User: The target is the EF-1-gamma C-terminal domain-containing protein from Euteleostomi, and the binder is a 64-residue minibinder.
Target sequence: MGPYWARWSIWYAEYRYPEELTQTFMSCNLITGMFQRLDKLRKNAFASVILFGTNNASSISGVWVFRGQELAFTLCPDWQVDYESYAWRKLDPDSAECRALVKEYFSWEGDFQHVGKAFNQGKIFK
Starting binder sequence: MSEREEFREAFELVIELIIEMARGNPEPEEKLEEAEDFLERSSSEDRERMLEILRRLRRLLEED

Here is the predicted structure of the unmutated complex.
């Protein structure tokens, strides 16, 4: 068993500006643009990020799995825009909430009751 | 076992592995092999996404 700080951590991320998500294709491009900027994180992270809803009624949220106990975004100034665009919450791996979010976000199946909008499109950061 | 049930079995193993990674006690070899076995019998749409996740998890864990 590895020490706490060397373990992977699981995080929930919500895009902070859903009112700016007017067209779903642009929202999909927002996600892929983030993934392109974060290319060097692929060795230390993977994630599922989901677009929910329709034009003018969308949201974006995701589940991220990071090596270590801290979000790596603070290590590089070029990642600050993406880090600051989301609200991040660390999940307790022993909690039912964590298991449910991991299950829904990586299977792309579920009610997503915490969102209140329908699944539109998922993208995997790998 | 139906193709949908095979996918669900593989996916449950992936969820367990992700949780174990956060608990610091991953035992990936058996889970990855079992998940791949289940995926051989599932649909190509669900199979491809899960295989991408499995390949990623295997690579990340092998670099430890």
């Amino acid at each position: 068993m590895g020490p706490y700080w060397a373990r992977w951590s699981i995080w929930y991320a919500e895009y902070r500006y859903p009112e700016e998500l007017t067209q779903t294709f642009m929202s999909c491009n927002l996600i892929t643009g983030m993934f392109q900027r974060l290319d060097k994180l692929r060795k230390n992270a993977f994630a599922s990020v989901i677009l929910f809803g329709t034009n003018n009624a969308s949201s974006i949220s995701g589940v991220w799995v990071f090596r270590g106990q801290e979000l790596a975004f603070t290590l590089c100034p070029d990642w600050q825009v993406d880090y600051e665009s989301y609200a991040w919450r660390k999940l307790d791996p022993d909690s039912a909430e964590c298991r449910a979010l991991v299950k829904e976000y990586f299977s792309w199946e579920g009610d997503f009751q915490h969102v209140g909008k329908a699944f539109n499109q998922g993208k995997i950061f790998k | 076992m139906s193709e949908r049930e095979e996918f669900r079995e593989a996916f449950e193993l992936v969820i367990e592995l992700i949780i174990e990674m956060a608990r610091g006690n991953p035992e990936p070899e058996e889970k990855l092999e079992e998940a791949e076995d289940f995926l051989e019998r599932s649909s190509s749409e669900d199979r491809e996404r899960m295989l991408e996740i499995l390949r990623r998890l295997r690579r990340l864990l092998e670099e430890d």
The structures and binding effects discussed here are all computed; plausible as they may be, none has been measured.

User: Take I19L first. I19 is on the binder's helix 1 and only grazes the target's I10, P93, C98 and V102. I'm worried the edit might wreck binding. Should I be?

Model: No, it is predicted to leave binding about where it was, so the starting design stays the best so far. L19 settles against the target's R99 instead. Around it, the binder's R23 gains a hydrogen bond to the backbone of P93, while G24 loses its backbone pairing with G2. Leucine and isoleucine are equally greasy and the same size, which probably explains why so little changes at a spot that touches the target lightly.

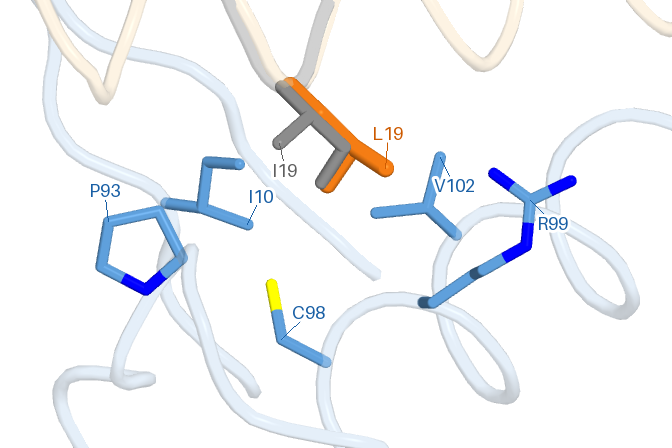
I19L in close-up, with the old side chain in gray, the new one in orange and the target's I10, P93, C98, R99 and V102 in blue. Dashes in these pictures mark polar contacts in a single prediction; the text follows the consensus of the predictions, so the two can differ.

User: Next, a variant with two edits on helix 3, R49->M and L57->V. R49 hydrogen-bonds to the backbone of the target's S107 and lies against W108, and L57 packs against F46. I only have budget for variants that improve binding. Does this one qualify?

Model: It doesn't; predicted binding goes down, and the starting design remains the best so far. M49 still covers W108 and also reaches I124, but it can't replace the hydrogen bond to S107. V57 keeps its contact with F46 with a smaller side chain. The lost hydrogen bond is a likely cause, though the two edits come together and the blame can't be divided between them.

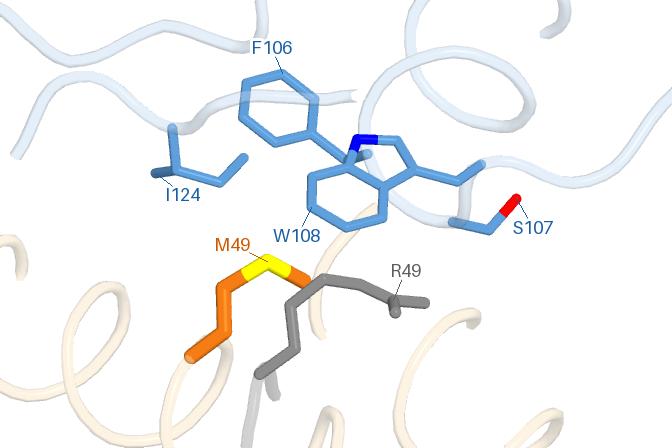
R49M in close-up, beside the target's F106, S107, W108 and I124.

User: Now I15->T. I15 sits mid-helix 1, against the target's R99, V102 and K103. Report the expected binding outcome relative to the best design so far.

Model: Likely improved relative to the reference, and since this is a single edit, the predicted gain belongs to I15T. The variant becomes the best design so far, and T15 is carried forward. T15 touches V102 and K103 but no longer R99, while the neighbouring I18 picks up I10. Fewer contacts at the edited position, then, yet a better prediction. One plausible reason is that threonine, smaller and more polar than isoleucine, is more at ease between two positively charged residues.

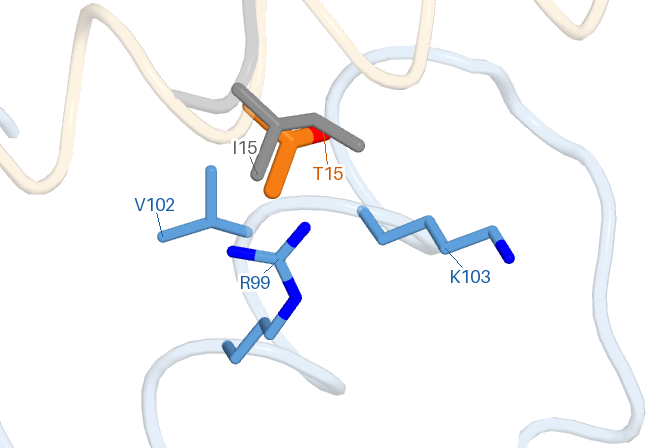
I15T in close-up, facing the target's R99, V102 and K103.

User: Staying on helix 1, what about T15->W together with I18->V? T15 touches V102 and K103, and I18 sits among I10, F46, V102 and F106. Can this variant out-bind the best design so far?

Model: No, it falls well short; the predicted loss is large, and the design with T15 stays in front. W15 spreads over R99, V102 and K103, but V18 keeps only V102 of the four residues that I18 reached. On helix 3, E52 loses K126 and R56 loses its hydrogen bond to the backbone of R42. The shorter V18 probably fills the greasy pocket poorly, and the bulky W15 may push the helix out of place. The variant doesn't show which matters more.

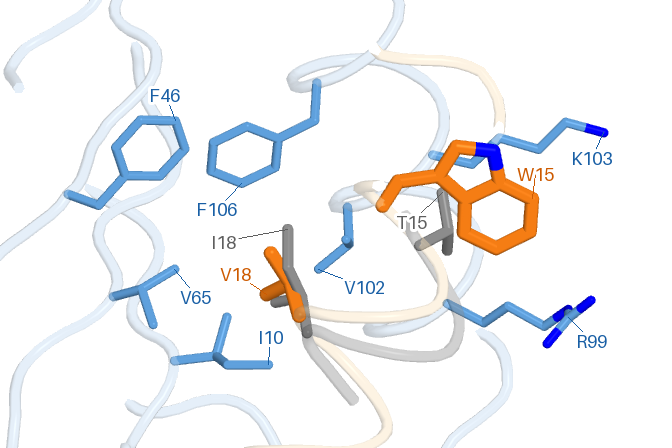
T15W and I18V in close-up, with the target's I10, F46, V65, R99, V102, K103 and F106.

User: Then A22->G with L60->R. A22, near the end of helix 1, rests on I10 and P93. L60, on helix 3, packs against W8, K43 and F46, and its backbone hydrogen-bonds to R67. Is binding to the target preserved in this variant?

Model: No, it's predicted to be greatly reduced, so the best design so far is unchanged. G22 merely skims W8, I10 and P93. R60 lies along K43 and hydrogen-bonds to that residue's backbone, but it gives up W8 and F46 and ends up near R67, which carries the same positive charge. Swapping a greasy side chain for a charged one here looks unfavorable, and glycine also removes a small contact and tends to loosen a helix. The two effects can't be separated.

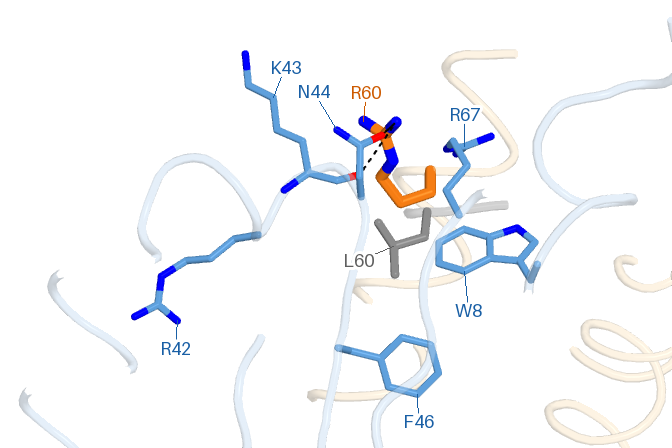
L60R in close-up, near the target's W8, R42, K43, N44, F46 and R67.

User: Away from the contact surface, P26 is in the loop after helix 1 and has no lasting contact with the target. I'm worried P26->I might wreck binding. Should I be?

Model: Somewhat, yes: binding is predicted to worsen, and P26 stays. I26 makes no lasting contact either, and the only nearby loss of note is F11 letting go of K103. The contacts don't really explain the result. Proline is the more rigid residue, so a loop that holds the helices less firmly is a possible cause, but that is a guess.

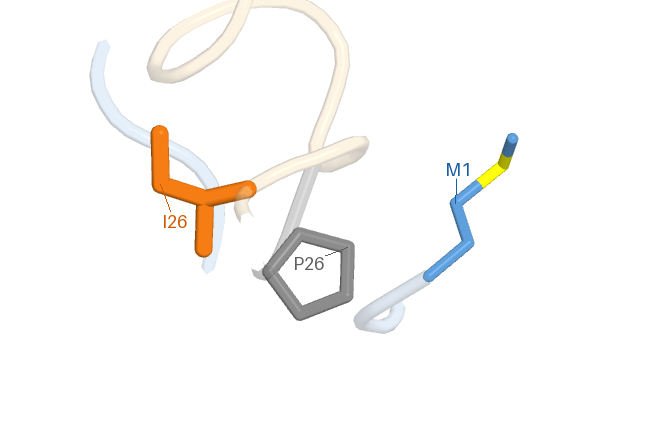
P26I in close-up, with the target's M1 the nearest residue drawn.

User: With T15 now in place, consider I19->L again. I19 still only brushes I10, P93, C98, R99 and V102. I only have budget for variants that improve binding. Does it qualify?

Model: It doesn't; predicted binding is flat, as it was in the starting design, and I19 stays. L19 rests on P93 and R99, and R23 gains contact with P93, including a hydrogen bond to its backbone, while F11 loses K103. Two similar greasy side chains again seem interchangeable at this edge of the interface.

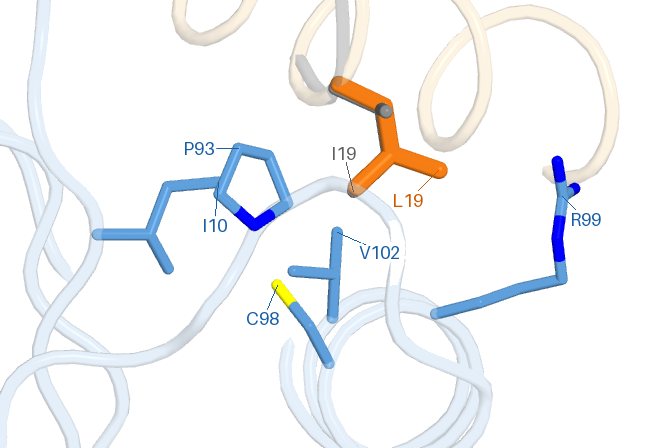
I19L in close-up on the T15 background, with the target's I10, P93, C98, R99 and V102.

User: M21->V, further along helix 1. M21 lies against the target's W8. Report the expected binding outcome relative to the best design so far.

Model: Likely impaired relative to the reference, so M21 is kept. V21 still touches W8, but I18 loses I10. Valine is shorter than methionine and probably covers less of the broad tryptophan.

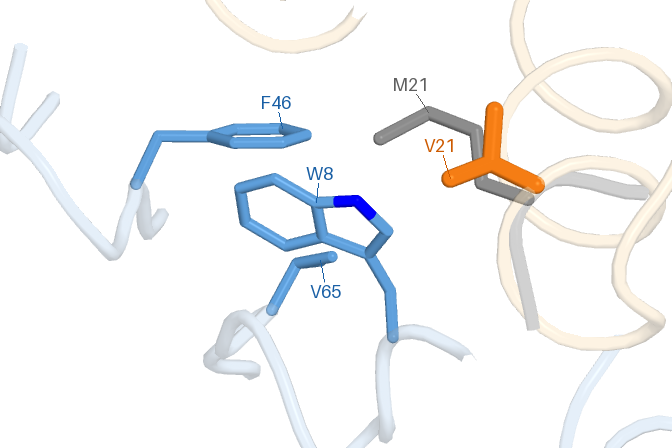
M21V in close-up, against the target's W8, F46 and V65.

User: L61->Y, on helix 3. L61 has only a glancing contact with W8. Can this variant out-bind the best design so far?

Model: No, it falls far short in the prediction, and L61 stays. Y61 has no lasting contact with the target. Elsewhere F11 loses K103, I53 loses I124 and L60 loses K43. Losing one glancing contact hardly accounts for so large a drop. L61 may matter more for packing inside the binder, where a larger, more polar tyrosine could fit badly, but the contacts alone don't settle it.

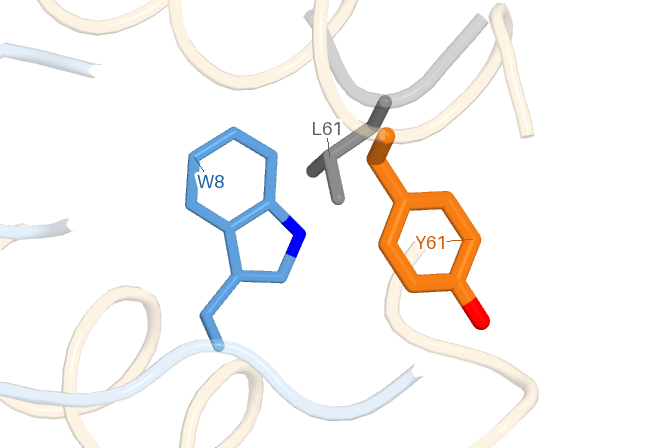
L61Y in close-up, near the target's W8.

User: Next door, L60->Y. L60 packs against W8, K43 and F46, with its backbone hydrogen-bonded to R67. Is binding to the target preserved in this variant?

Model: No, it's predicted to be reduced, and L60 remains in the best design so far. Y60 holds on to W8 and F46 but loses K43 and the backbone hydrogen bond to R67, and I18 lets go of I10. Tyrosine is aromatic like its two remaining partners, yet it is bulkier than leucine and probably can't sit as closely here.

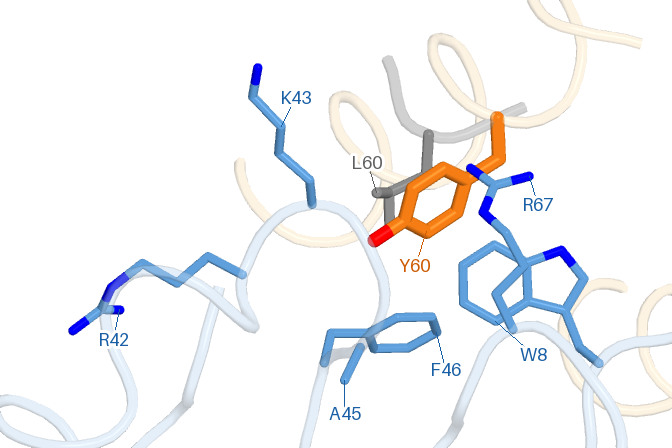
L60Y in close-up, with the target's W8, R42, K43, A45, F46 and R67.

User: At the C-terminal end, D64 forms a salt bridge with R67. I'm worried D64->E might wreck binding. Should I be?

Model: No, it seems to leave predicted binding alone, and the best design so far stays as it is. E64 keeps the salt bridge with R67 and adds a hydrogen bond to W8. The negative charge is the same on a slightly longer side chain, so a similar result makes sense. The extra hydrogen bond brings no predicted gain.

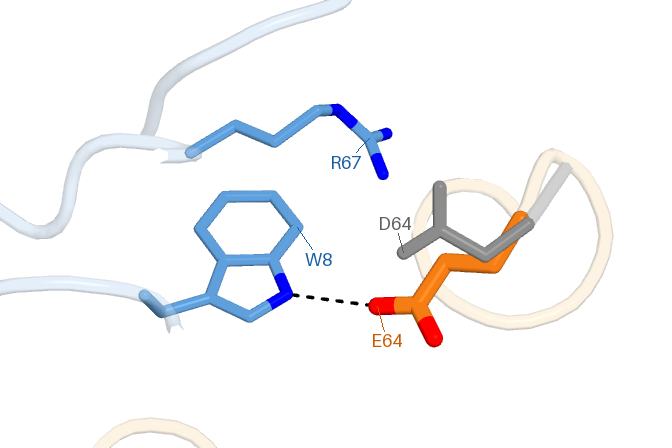
D64E in close-up, beside the target's W8 and R67.

User: Back to the middle of helix 1 for I18->F. I18 is surrounded by I10, F46, V102 and F106. I only have budget for variants that improve binding. Does it qualify?

Model: It doesn't; predicted binding goes down, and I18 stays. F18 touches F46, V65, V102 and F106, just as many residues as before, but it loses I10. L60 also loses its backbone hydrogen bond to R67. The ring is as greasy as the pocket, so polarity isn't the problem. It is probably too large to fit without disturbing its neighbours.

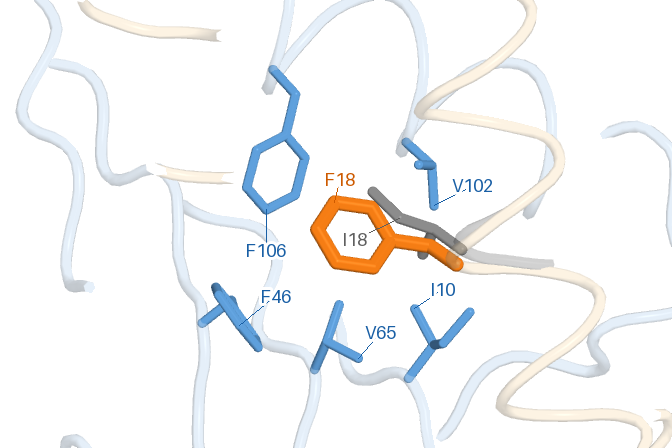
I18F in close-up, among the target's I10, F46, V65, V102 and F106.

User: A22->L, then. A22 rests on I10 and P93. Report the expected binding outcome relative to the best design so far.

Model: Likely much impaired relative to the reference, so A22 is kept. L22 touches more of the target, reaching W8, S9, I10 and P93. But I18 loses I10, and R49, over on helix 3, loses its hydrogen bond to the backbone of S107. The likely reading is that the helix runs close to the target here, and a bigger side chain forces the two apart.

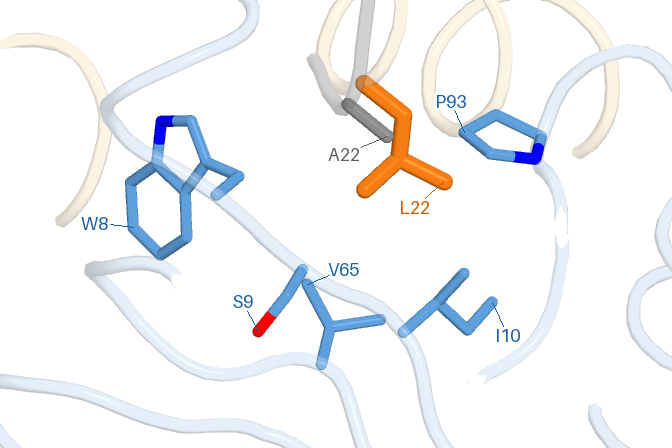
A22L in close-up, against the target's W8, S9, I10, V65 and P93.

User: Now F11->V together with F38->Y. F11, on helix 1, packs against K103, F106 and S107. F38 is on helix 2 and has no lasting contact with the target. Can this variant out-bind the best design so far?

Model: Yes, it is predicted to. It becomes the best design so far, and both V11 and Y38 are carried forward. V11 touches only S107, and Y38 still doesn't reach the target, so the contacts don't explain the gain. A smaller side chain may suit this spot better, since K103 is charged and S107 polar. Y38 could help only indirectly, perhaps through the binder's own fold. Neither edit can be given the credit alone.

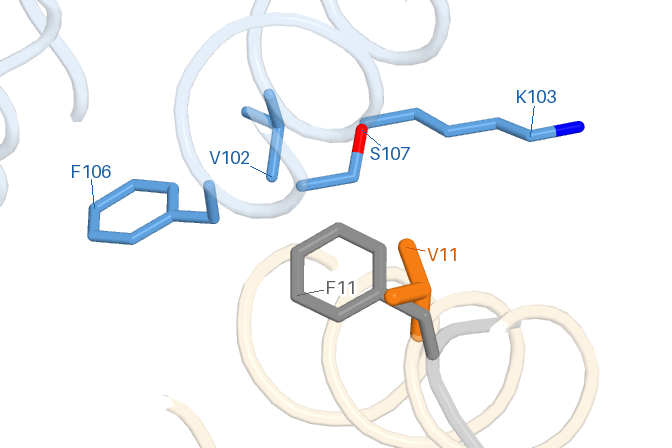
F11V in close-up, with the target's V102, K103, F106 and S107.

User: On that new background, M21->W and R56->S. M21 packs against W8 and pairs with it backbone to backbone. R56, on helix 3, hydrogen-bonds to the backbones of R42 and K126 and lies along K126. Is binding to the target preserved?

Model: No, it's predicted to be greatly reduced, and both original residues stay. W21 covers W8 and F46, but its backbone pairing with W8 is gone. S56 barely reaches K126 and makes neither of arginine's hydrogen bonds, and L60 loses its backbone hydrogen bond to R67. The oversized tryptophan and the shortened serine are both plausible causes, and the variant doesn't separate them.

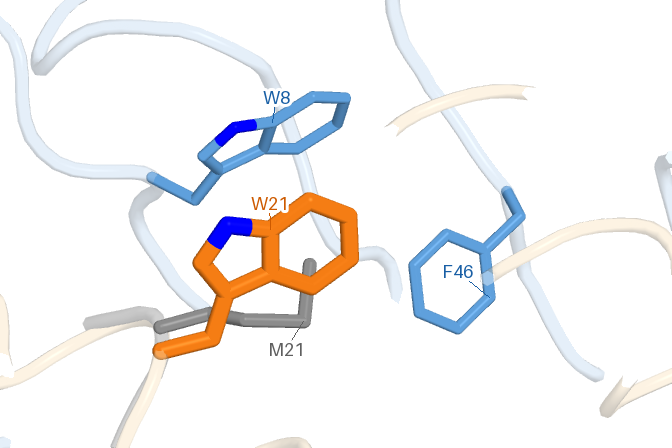
M21W in close-up, against the target's W8 and F46.

User: M50->Q with L60->R, both on helix 3. M50 just grazes F106, and L60 has its usual place against W8, K43 and F46, with the backbone hydrogen bond to R67. I'm worried this variant might wreck binding. Should I be?

Model: Yes, binding is predicted to worsen, and the best design so far is unchanged. R60 keeps W8 and K43 and hydrogen-bonds to the backbone of R42, but it loses F46 and the bond to R67. Q50 only skims F106 and S107. An arginine placed among R42, K43 and R67 probably meets unfavorable charge, as well as giving up greasy contact. M50Q may add to the loss.

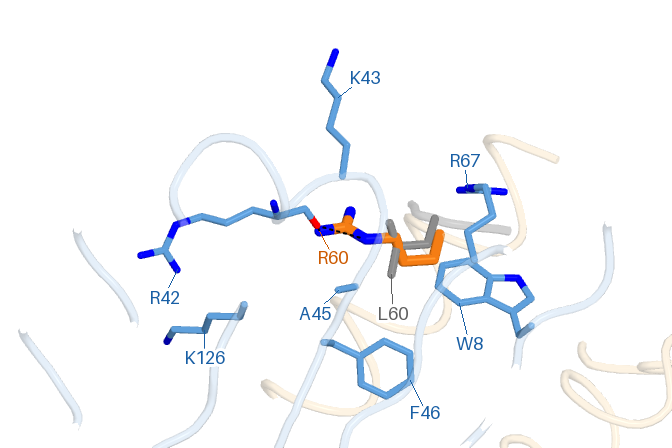
L60R in close-up, with the target's W8, R42, K43, A45, F46, R67 and K126.

User: And D64->S? D64 still holds its salt bridge with R67. I only have budget for variants that improve binding. Does it qualify?

Model: It doesn't; predicted binding is flat, and D64 stays. S64 has lost the negative charge and with it the salt bridge, leaving only a faint touch on R67. The bridge therefore seems to add little, perhaps because it sits at the exposed, flexible end of the chain.

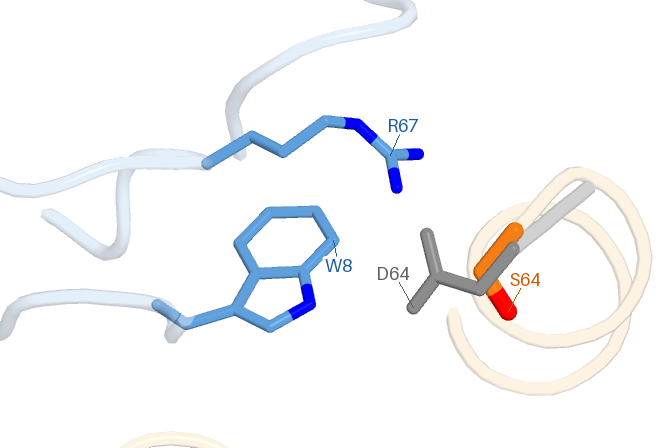
D64S in close-up, near the target's W8 and R67.

User: So which design comes out on top, and how does it compare with the start?

Model: The best overall is the variant carrying I15T, F11V and F38Y, and it is predicted to bind far better than the starting design.
Final binder sequence: MSEREEFREAVELVTELIIEMARGNPEPEEKLEEAEDYLERSSSEDRERMLEILRRLRRLLEED

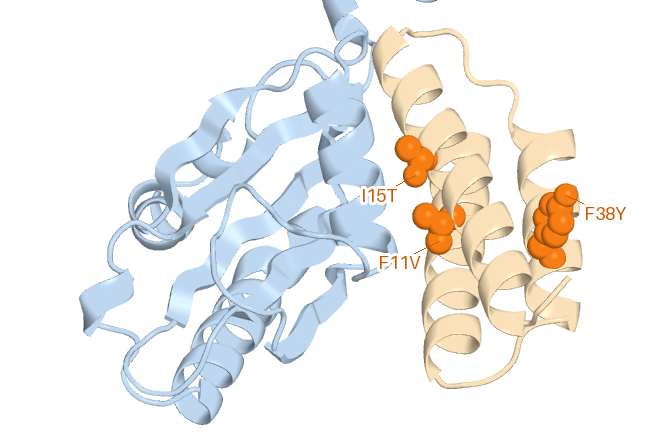
The whole final complex, with the target in pale blue, the binder in pale orange and the side chains that differ from the start as orange spheres.

User: What does this target want from a binder?

Model: The predictions favor a closely fitted greasy core with polar and charged contacts around it. At the core, I18 sits among I10, F46, V65, V102 and F106. Phenylalanine is predicted to be worse there, and valine appeared only in a variant that did much worse, so keep isoleucine. L60 covers W8, K43 and F46; tyrosine lowers the prediction, and both variants with arginine fall too, though each had a second edit. M21 suits W8 better than valine does, and tryptophan fared badly alongside R56S.

Keep position 22 small. Alanine fits against I10 and P93, leucine is predicted to be far worse, and glycine appeared only in a much weaker pair. At position 15, between R99 and K103, threonine is favored over isoleucine, and tryptophan came with a large loss in a paired variant. Valine at position 11 looks promising, but its gain is shared with Y38.

On helix 3, R49 and R56 reach the target's backbone around F106, S107, R42 and K126. Variants without either arginine do worse, though always with another edit present. Opposite charges also line the rim in the final model: R4 and R8 with E109, E12 with R99 and K103, R23 with D94, and E52 with K126. None of those was varied, so their worth is untested.

Positions 19 and 64 look tolerant of the edits tried. Beyond the interface, P26 and L61 are best left alone, since changing either lowers the prediction despite little or no contact with the target. Above all, avoid judging an edit by how much it touches: larger side chains at positions 18 and 22 kept or added contacts and still lost ground, while I15T gave one up and gained.